Engineer: What are we starting from, and how does it sit on the target?

The target is a SpoVT-AbrB domain-containing protein from Acidobacteriota: MPFEKYVPVKPRKPAEATVRKTGTISIPRHFLADHDLANAAFVTLHFDKDRKLVGLKPTSDPREEGAAKLAHRQRSSSVVARSFFDYFRVPLAATRHCPLSFDAAEGMLVIALGDIRRRPGRRRSRA

The starting design is an 80-residue minibinder: SRLRRRMKRLLSRVDPDDAEMLIEIVEDFLRKKGRPVSSYSPEELDRGLASDSDVAEQYRTLMAFYPPEIRRALRRVRRQ

Backbone model:
């Protein structure tokens, strides 16, 4: 009987943004590098309430209305977004690890918040 | 690193994700300044972090959420 070699597709770890209860959003440095954003200094903040998405759009104009500093650190980069979340009434009861993608058509990082009208379900672990 | 381990212990009552953020901020600050943490008074460290153009906004955000925990950590981290 022939043996078939199992070669697992190593799942690429899903990229995640951290949406902190303090209102700071953190993005892994490697994700920014993968999309040629390692040196982006500013972003604008966008919200799609129907899909519950946060968009971070790099801007080359630091004086653009709504431009927020994207602070680059050794392991992650981050933007302070507390007023943004307050404006759109997004609850920040706990720090969340949210799916992160890049929308090439819109030119923005996209963070999926999920159901923002409910607390996380029972047995959801925070680590 | 010894600084990271000390900070984790000192921030044990802080949400782990927020504690990690503060540790990164302090490490970045000290690396840029080129001075050991022991050479700072707690007040110098607080002022430095709160006014540094790269970390100040996020440091102030964390301080607003965890004032006594962060103040205690800054007082004690320099001891070793």
């Amino acid at each position: 009987m022939p043996f078939e070699k199992y070669v697992p597709v190593k799942p690429r770890k899903p990229a995640e943004a951290t949406v902190r209860k303090t209102g700071t959003i953190s993005i892994p440095r490697h994700f920014l590098a993968d999309h040629d954003l390692a040196n982006a200094a500013f972003v604008t903040l966008h919200f799609d309430k129907d899909r519950k998405l946060v968009g971070l759009k790099p801007t080359s104009d630091p004086r653009e209305e709504g431009a927020a500093k994207l602070a680059h650190r050794q392991r992650s980069s981050s933007v302070v977004a507390r007023s943004f979340f307050d404006y759109f009434r997004v609850p920040l009861a706990a720090t969340r690890h949210c799916p992160l993608s890049f929308d090439a058509a819109e030119g923005m990082l996209v963070i999926a918040l999920g159901d923002i009208r409910r607390r996380p379900g029972r047995r959801r672990s925070r680590a | 690193s010894r600084l990271r381990r000390r900070m984790k212990r000192l921030l044990s009552r802080v949400d782990p994700d927020d504690a990690e953020m503060l540790i990164e901020i302090v490490e970045d600050f000290l690396r840029k300044k080129g001075r050991p943490v022991s050479s700072y008074s707690p007040e110098e460290l607080d002022r430095g972090l709160a006014s540094d153009s790269d970390v100040a906004e996020q440091y102030r955000t964390l301080m607003a959420f965890y004032p006594p925990e962060i103040r205690r950590a800054l007082r004690r981290v320099r001891r070793q």

Analyst: Every structure and binding effect here is computed by a prediction model, not measured in a laboratory. In the binder's second helix, D17 makes a backbone hydrogen bond to target R20 and rests on T95, D18 forms a salt bridge with that arginine, and M21 lies against target R20 and T24. In a binder loop, S53 makes a backbone hydrogen bond to target K69, and D54 pairs with the same lysine. In the binder's fourth helix, E57 and Q58 cover target V80, while T61 and F65 meet target T22.

Engineer: Suppose E24V/L62M were present. Would the design become a poorer binder?

Analyst: No, it is predicted to be about as good as before. Binder E24, in the second helix, grazes target R73, R75 and S76, and valine still brushes R73. In the fourth helix, L62M gives up a faint touch on target T22, and elsewhere binder M21 leaves target T24. Neither changed side chain seems to contribute much in this pose. The starting design remains the parent, the one each trial builds on.

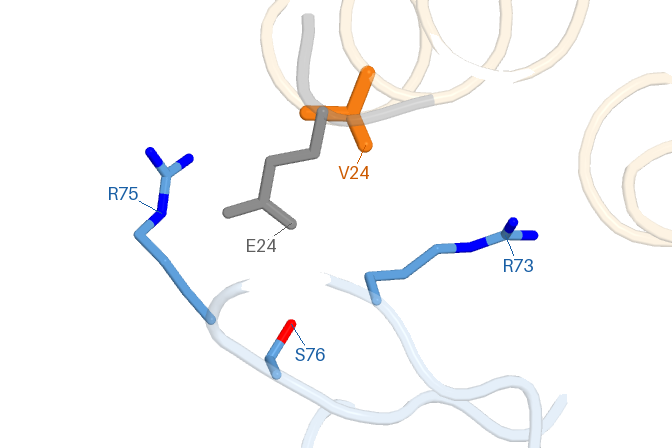
E24V beside target R73, R75 and S76, with the old side chain gray, the new one orange and target residues blue. Only one of the repeated predictions is pictured each time, with dashes for its possible hydrogen bonds; only those that persist from model to model count as bonds in the text.

Engineer: What would you expect from D18L/E24R?

Analyst: Expect weaker binding. Leucine cannot keep binder D18's salt bridge to target R20, and R24 would bring positive charge near target R73 and R75. Either could hurt, but the variant has no reliable placement to show which.

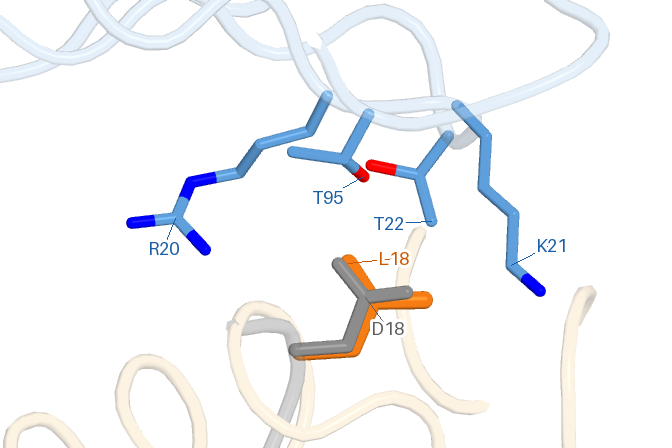
D18L laid onto the parent's pose, near target R20, K21, T22 and T95.

Engineer: Is D28Y/D54F affinity-enhancing, affinity-reducing or neutral?

Analyst: Affinity-reducing, by prediction. Binder D28, in the second helix, skims target R73 and Q74, while D54 has its salt bridge to target K69 and a backbone hydrogen bond to R73. Replacing acids with rings beside these basic residues may cost attraction or cause crowding, though the new pose is uncertain.

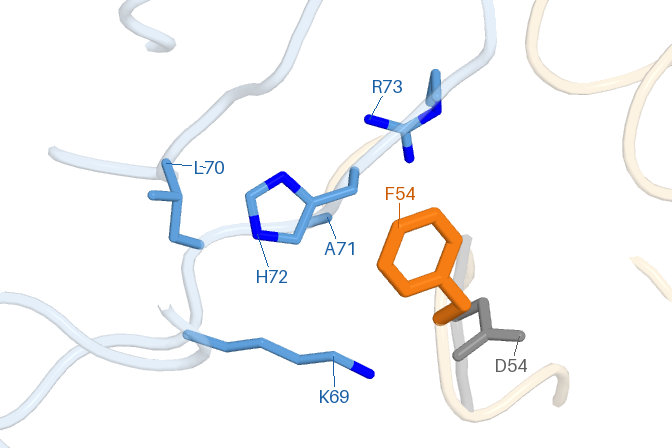
D54F laid onto the parent's pose, beside target K69 through R73.

Engineer: Does D15Y/D18Y leave binding unchanged?

Analyst: No, predicted binding goes down, with no dependable pose. Binder loop residue D15 only brushes target K21 and T95. Losing D18's salt bridge to target R20 is again a possible cause, but neither trial isolates it.

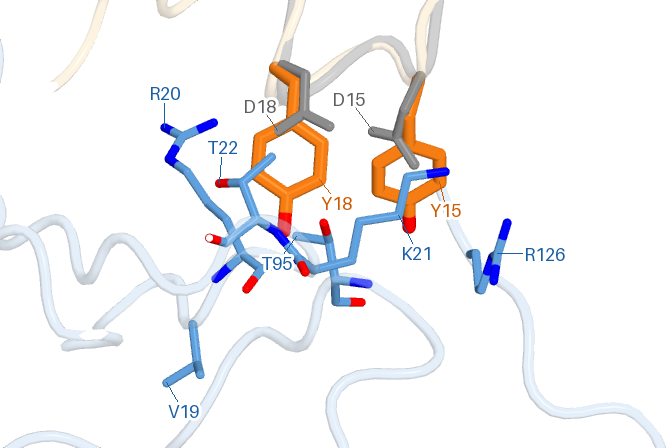
D18Y and D15Y laid onto the parent's pose, near target R20, K21, T22 and T95.

Engineer: Which way does M21L/T61I shift affinity?

Analyst: Upward, in the model, and this becomes the parent. Binder L21 keeps methionine's contacts with target R20 and T24. I61 rests on target V80, where threonine met T22, and binder D17 gains contact with target T18. Isoleucine against valine is a plausible hydrophobic gain, but the credit belongs to the pair of changes.

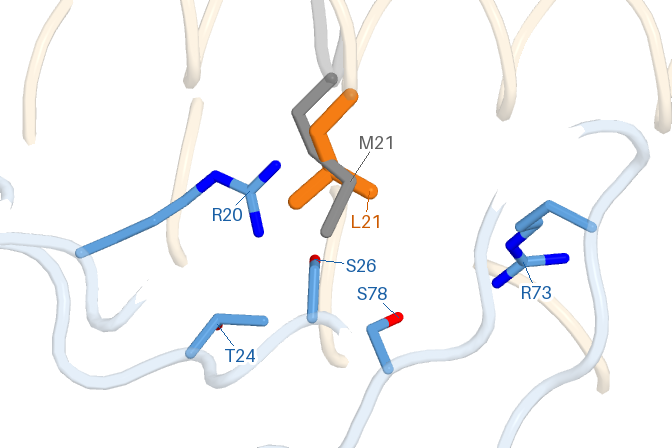
M21L among target R20, T24, S26, R73 and S78.

Engineer: Does D17N outperform the parent?

Analyst: No, it is predicted to underperform. Asparagine keeps the backbone bond to target R20 and the contact with T95, but loses the packing against target T18 and a hydrogen bond to H97. The two side chains are similar in size, so this spot probably prefers a carboxylate to an amide.

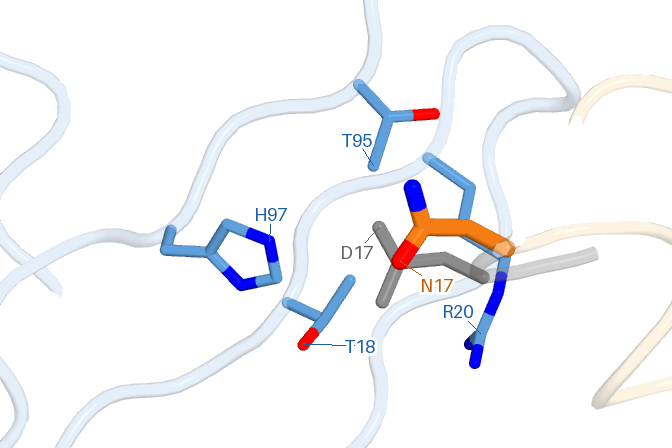
D17N with target T18, R20, T95 and H97.

Engineer: Suppose D17W/D54R were present. Would binding be poorer?

Analyst: Yes, far poorer in the prediction, and the binder finds no convincing position. Tryptophan puts bulk where D17 fits against target T18, T95 and H97, while arginine puts a like charge beside target K69. Both are plausible liabilities.

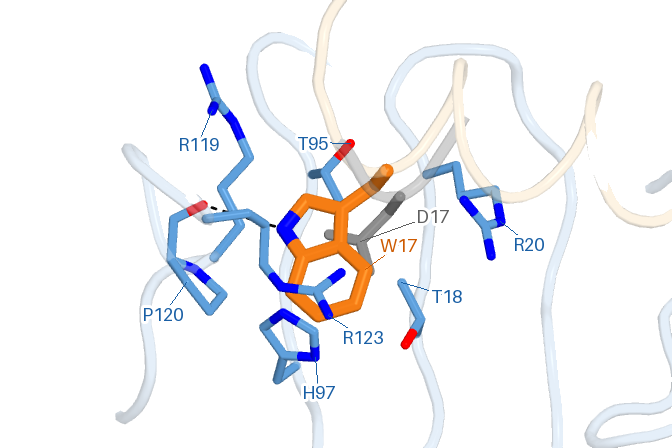
D17W with nearby target residues including T18, R20, T95 and H97.

Engineer: What would you expect from E24N/V55Y?

Analyst: Expect much weaker binding. In this parent, binder E24 lies against target R73 and hydrogen-bonds to S76, and the shorter, neutral asparagine may not reach them. Binder V55, in the fourth helix, only grazes target R73. Without a trustworthy pose, the two effects cannot be separated.

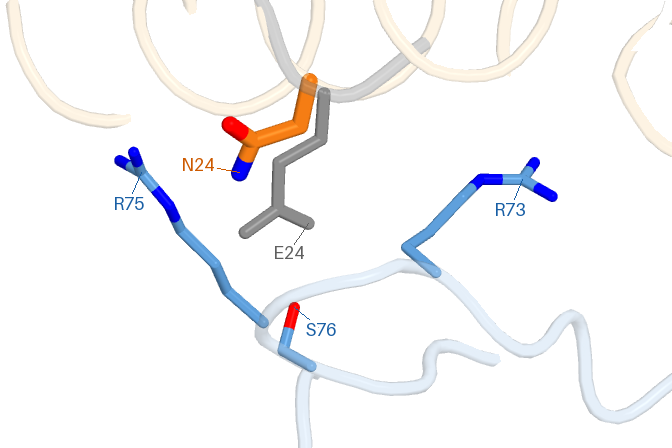
E24N beside target R73, R75 and S76.

Engineer: How would you classify D54L/Q58H?

Analyst: As affinity-enhancing in the model, so both changes carry forward. Binder L54 gives up the salt bridge to target K69 and the backbone bond to R73, and only brushes K69 and A71. Binder Q58 hydrogen-bonds to target R73 and S78; histidine instead concentrates on S78, bonding to its backbone too, and lies against both S78 and V80. Target R73 also switches its salt bridge from binder D28 to E24, with D28 still resting against it. The fit at target S78 may outweigh the losses, though neither change is seen alone.

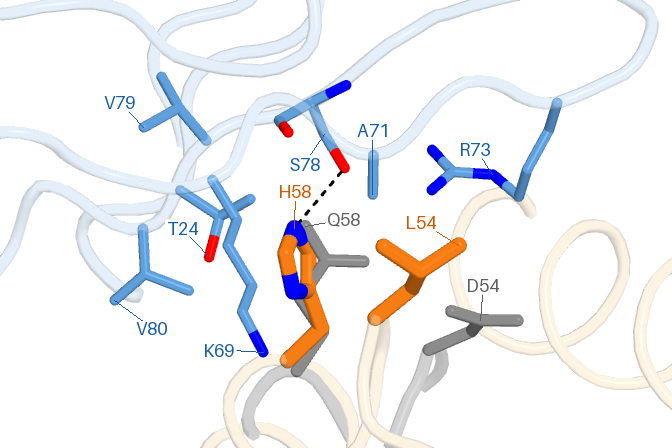
Q58H and D54L with target residues including K69, A71, R73, S78 and V80.

Engineer: Does S53P leave binding unchanged?

Analyst: Yes, computed binding is about the same, and the parent keeps serine. Proline preserves the loop's backbone hydrogen bond to target K69, which apparently does not need the serine hydroxyl. Binder R31 loses a hydrogen bond to target Q74 at no evident cost.

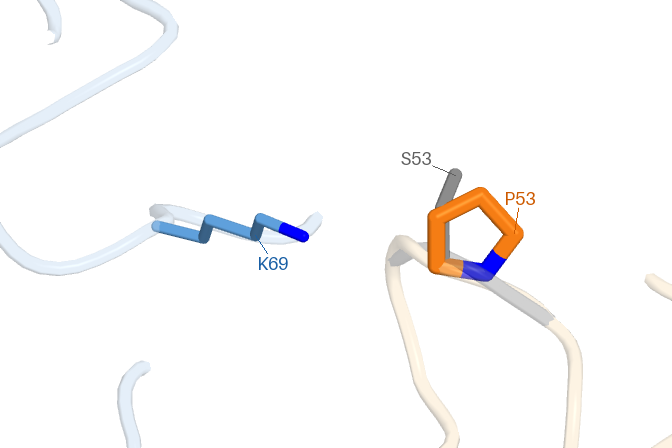
S53P beside target K69.

Engineer: Predict the direction in which H58R/P68D shifts affinity.

Analyst: Sharply downward is the prediction, with no settled pose. The long, charged arginine probably cannot reproduce histidine's fit against target S78 and V80. Binder P68, in the fifth helix, has no lasting target contact, but replacing it could affect the binder's own shape.

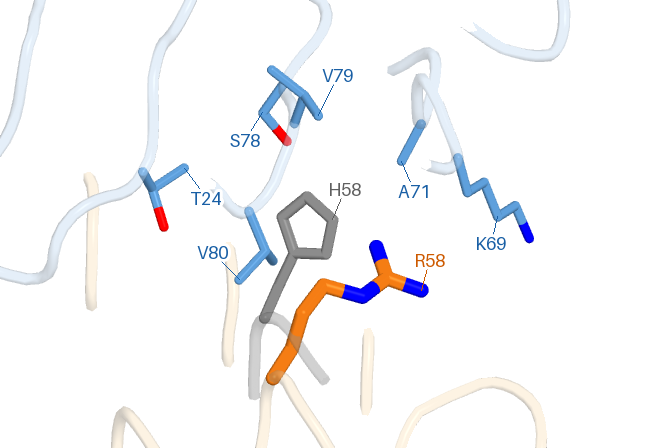
H58R with target residues including T24, S78, V79 and V80.

Engineer: Does R31T/I61F outperform the parent?

Analyst: No, it is expected to fall far short, and its placement is unresolved. Binder I61 sits against target T22 and V80, where a phenyl ring may be too large. Threonine would probably also lose the bond from R31, in the second helix, to target Q74, although the S53P trial suggests that bond is dispensable.

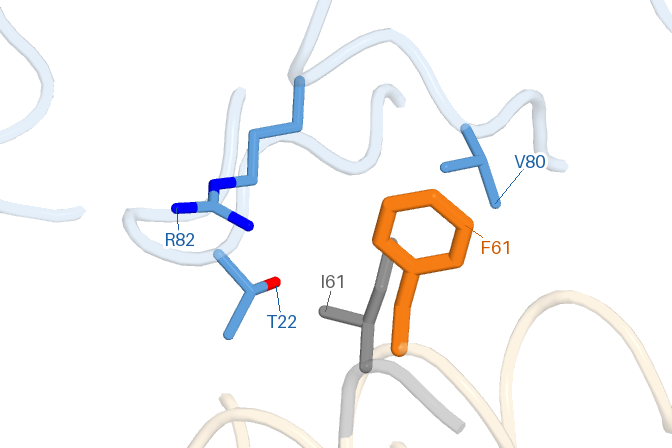
I61F near target T22, V80 and R82.

Engineer: Suppose D15Y/L21F were present. Would this be a poorer binder?

Analyst: Yes, a much poorer one as modelled, lacking a clear pose. Target R20 and T24 accommodate methionine or leucine at binder position 21, but perhaps not a rigid ring. D15Y, near target K21 and T95, has now appeared in two losing pairs, so it may share the blame.

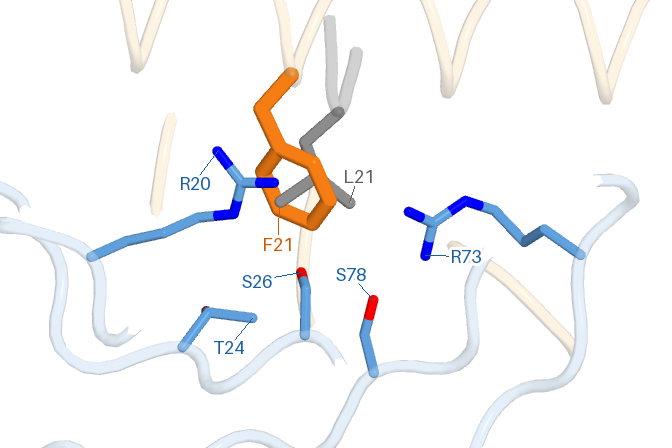
L21F among target R20, T24, S26, R73 and S78.

Engineer: What would you expect from E20D/E57Q?

Analyst: Expect weaker binding. Shortening binder E20, in the second helix, removes a faint contact with target R75, while Q57 rests on target V80 just as glutamate does. These contacts do not really explain the drop. Reduced attraction to a basic surface is one possibility.

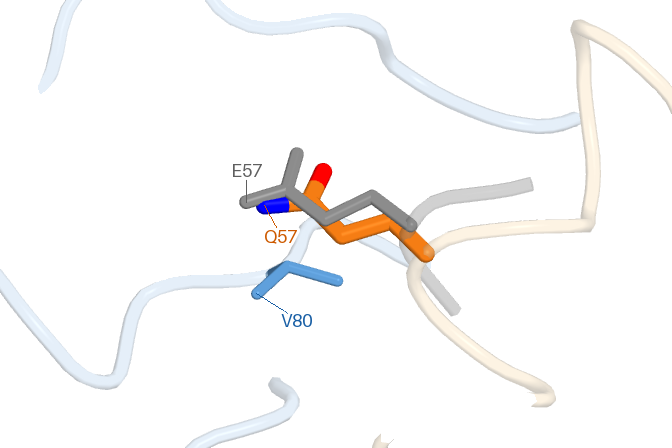
E57Q beside target V80.

Engineer: Classify E24M for me.

Analyst: Strongly affinity-reducing, by prediction, and the binder cannot be placed with confidence. Methionine cannot replace glutamate's salt bridge to target R73 and is a poor hydrogen-bond partner for S76. This single change suggests E24 has become an anchor. That fits valine being tolerated in the starting design, where those bonds are absent.

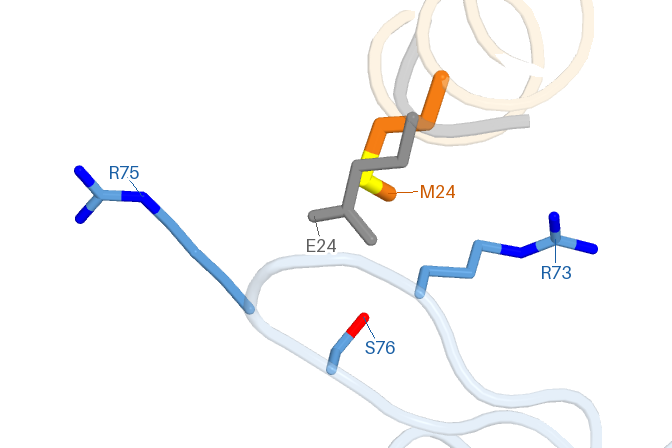
E24M beside target R73, R75 and S76.

Engineer: Does R4N/S53D leave binding unchanged?

Analyst: No, modelled binding falls steeply and the pose becomes uncertain. The contacts do not explain it. Removing R4 from the binder's first helix should ease repulsion from target R75, and binder S53 holds target K69 through a backbone bond that aspartate could in principle keep.

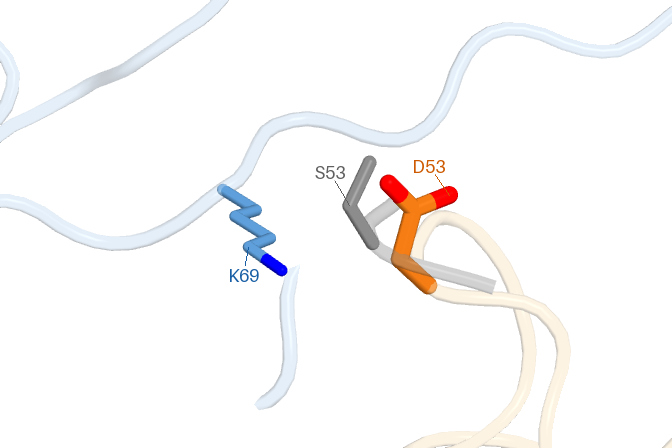
S53D beside target K69.

Engineer: Which way does V55Y shift affinity?

Analyst: Upward, with a large predicted gain, and it becomes the parent. Valine only grazes target A71, whereas tyrosine lies against both A71 and R73. An aromatic ring suits an alanine methyl and an arginine's long side chain, so it probably fills unused space. Binder E24 also packs against target R73 now, while binder I25 leaves it and R31 loses its bond to target Q74. The earlier loss with E24N/V55Y may therefore reflect E24N, though that parent differs too.

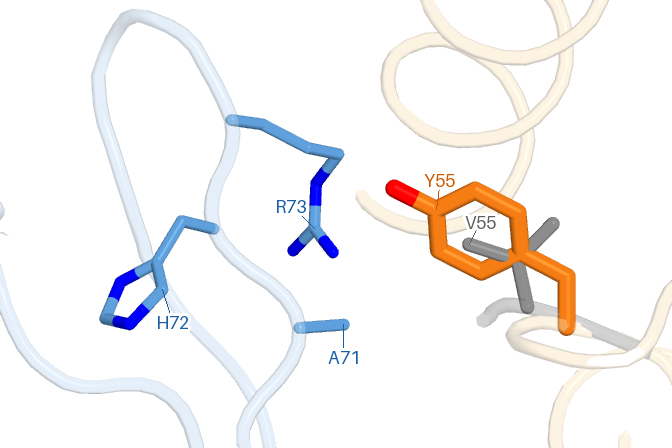
V55Y with target A71, H72 and R73.

Engineer: Which design is best overall?

Analyst: The one carrying M21L/D54L/V55Y/Q58H/T61I, which is predicted to bind far better than the start, with a confidently modelled interface: SRLRRRMKRLLSRVDPDDAELLIEIVEDFLRKKGRPVSSYSPEELDRGLASDSLYAEHYRILMAFYPPEIRRALRRVRRQ

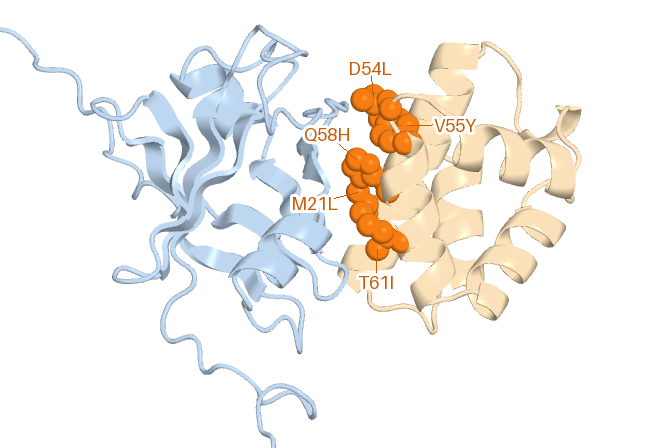
The whole final complex, with the target pale blue, the binder pale orange and side chains that differ from the start as orange spheres.

Engineer: So what does this target want from a binder?

Analyst: The predictions favor well-placed acids on the binder's second helix: D17 against target T18, R20 and T95, and E24 reaching target R73 and S76. Binder D18, which ends up hydrogen-bonded to target T22, and D15, resting on target K21, also look worth keeping, though that evidence comes from paired changes.

For packing, they favor medium aliphatic side chains, with binder L21 on target R20 and T24, and I61 on target T22 and V80. Binder H58 at target S78 is favored together with L54, which finally settles against target K69 and A71. The clearest single gain is tyrosine at binder position 55, against target A71 and R73.

They argue against removing the carboxylate from binder D17, or from E24 once it is engaged. With less certainty, because the changes come in pairs, they also disfavor large rings at binder positions 17, 21 and 61, and arginine at 24, 54 or 58, facing a surface that is already rich in positive charge.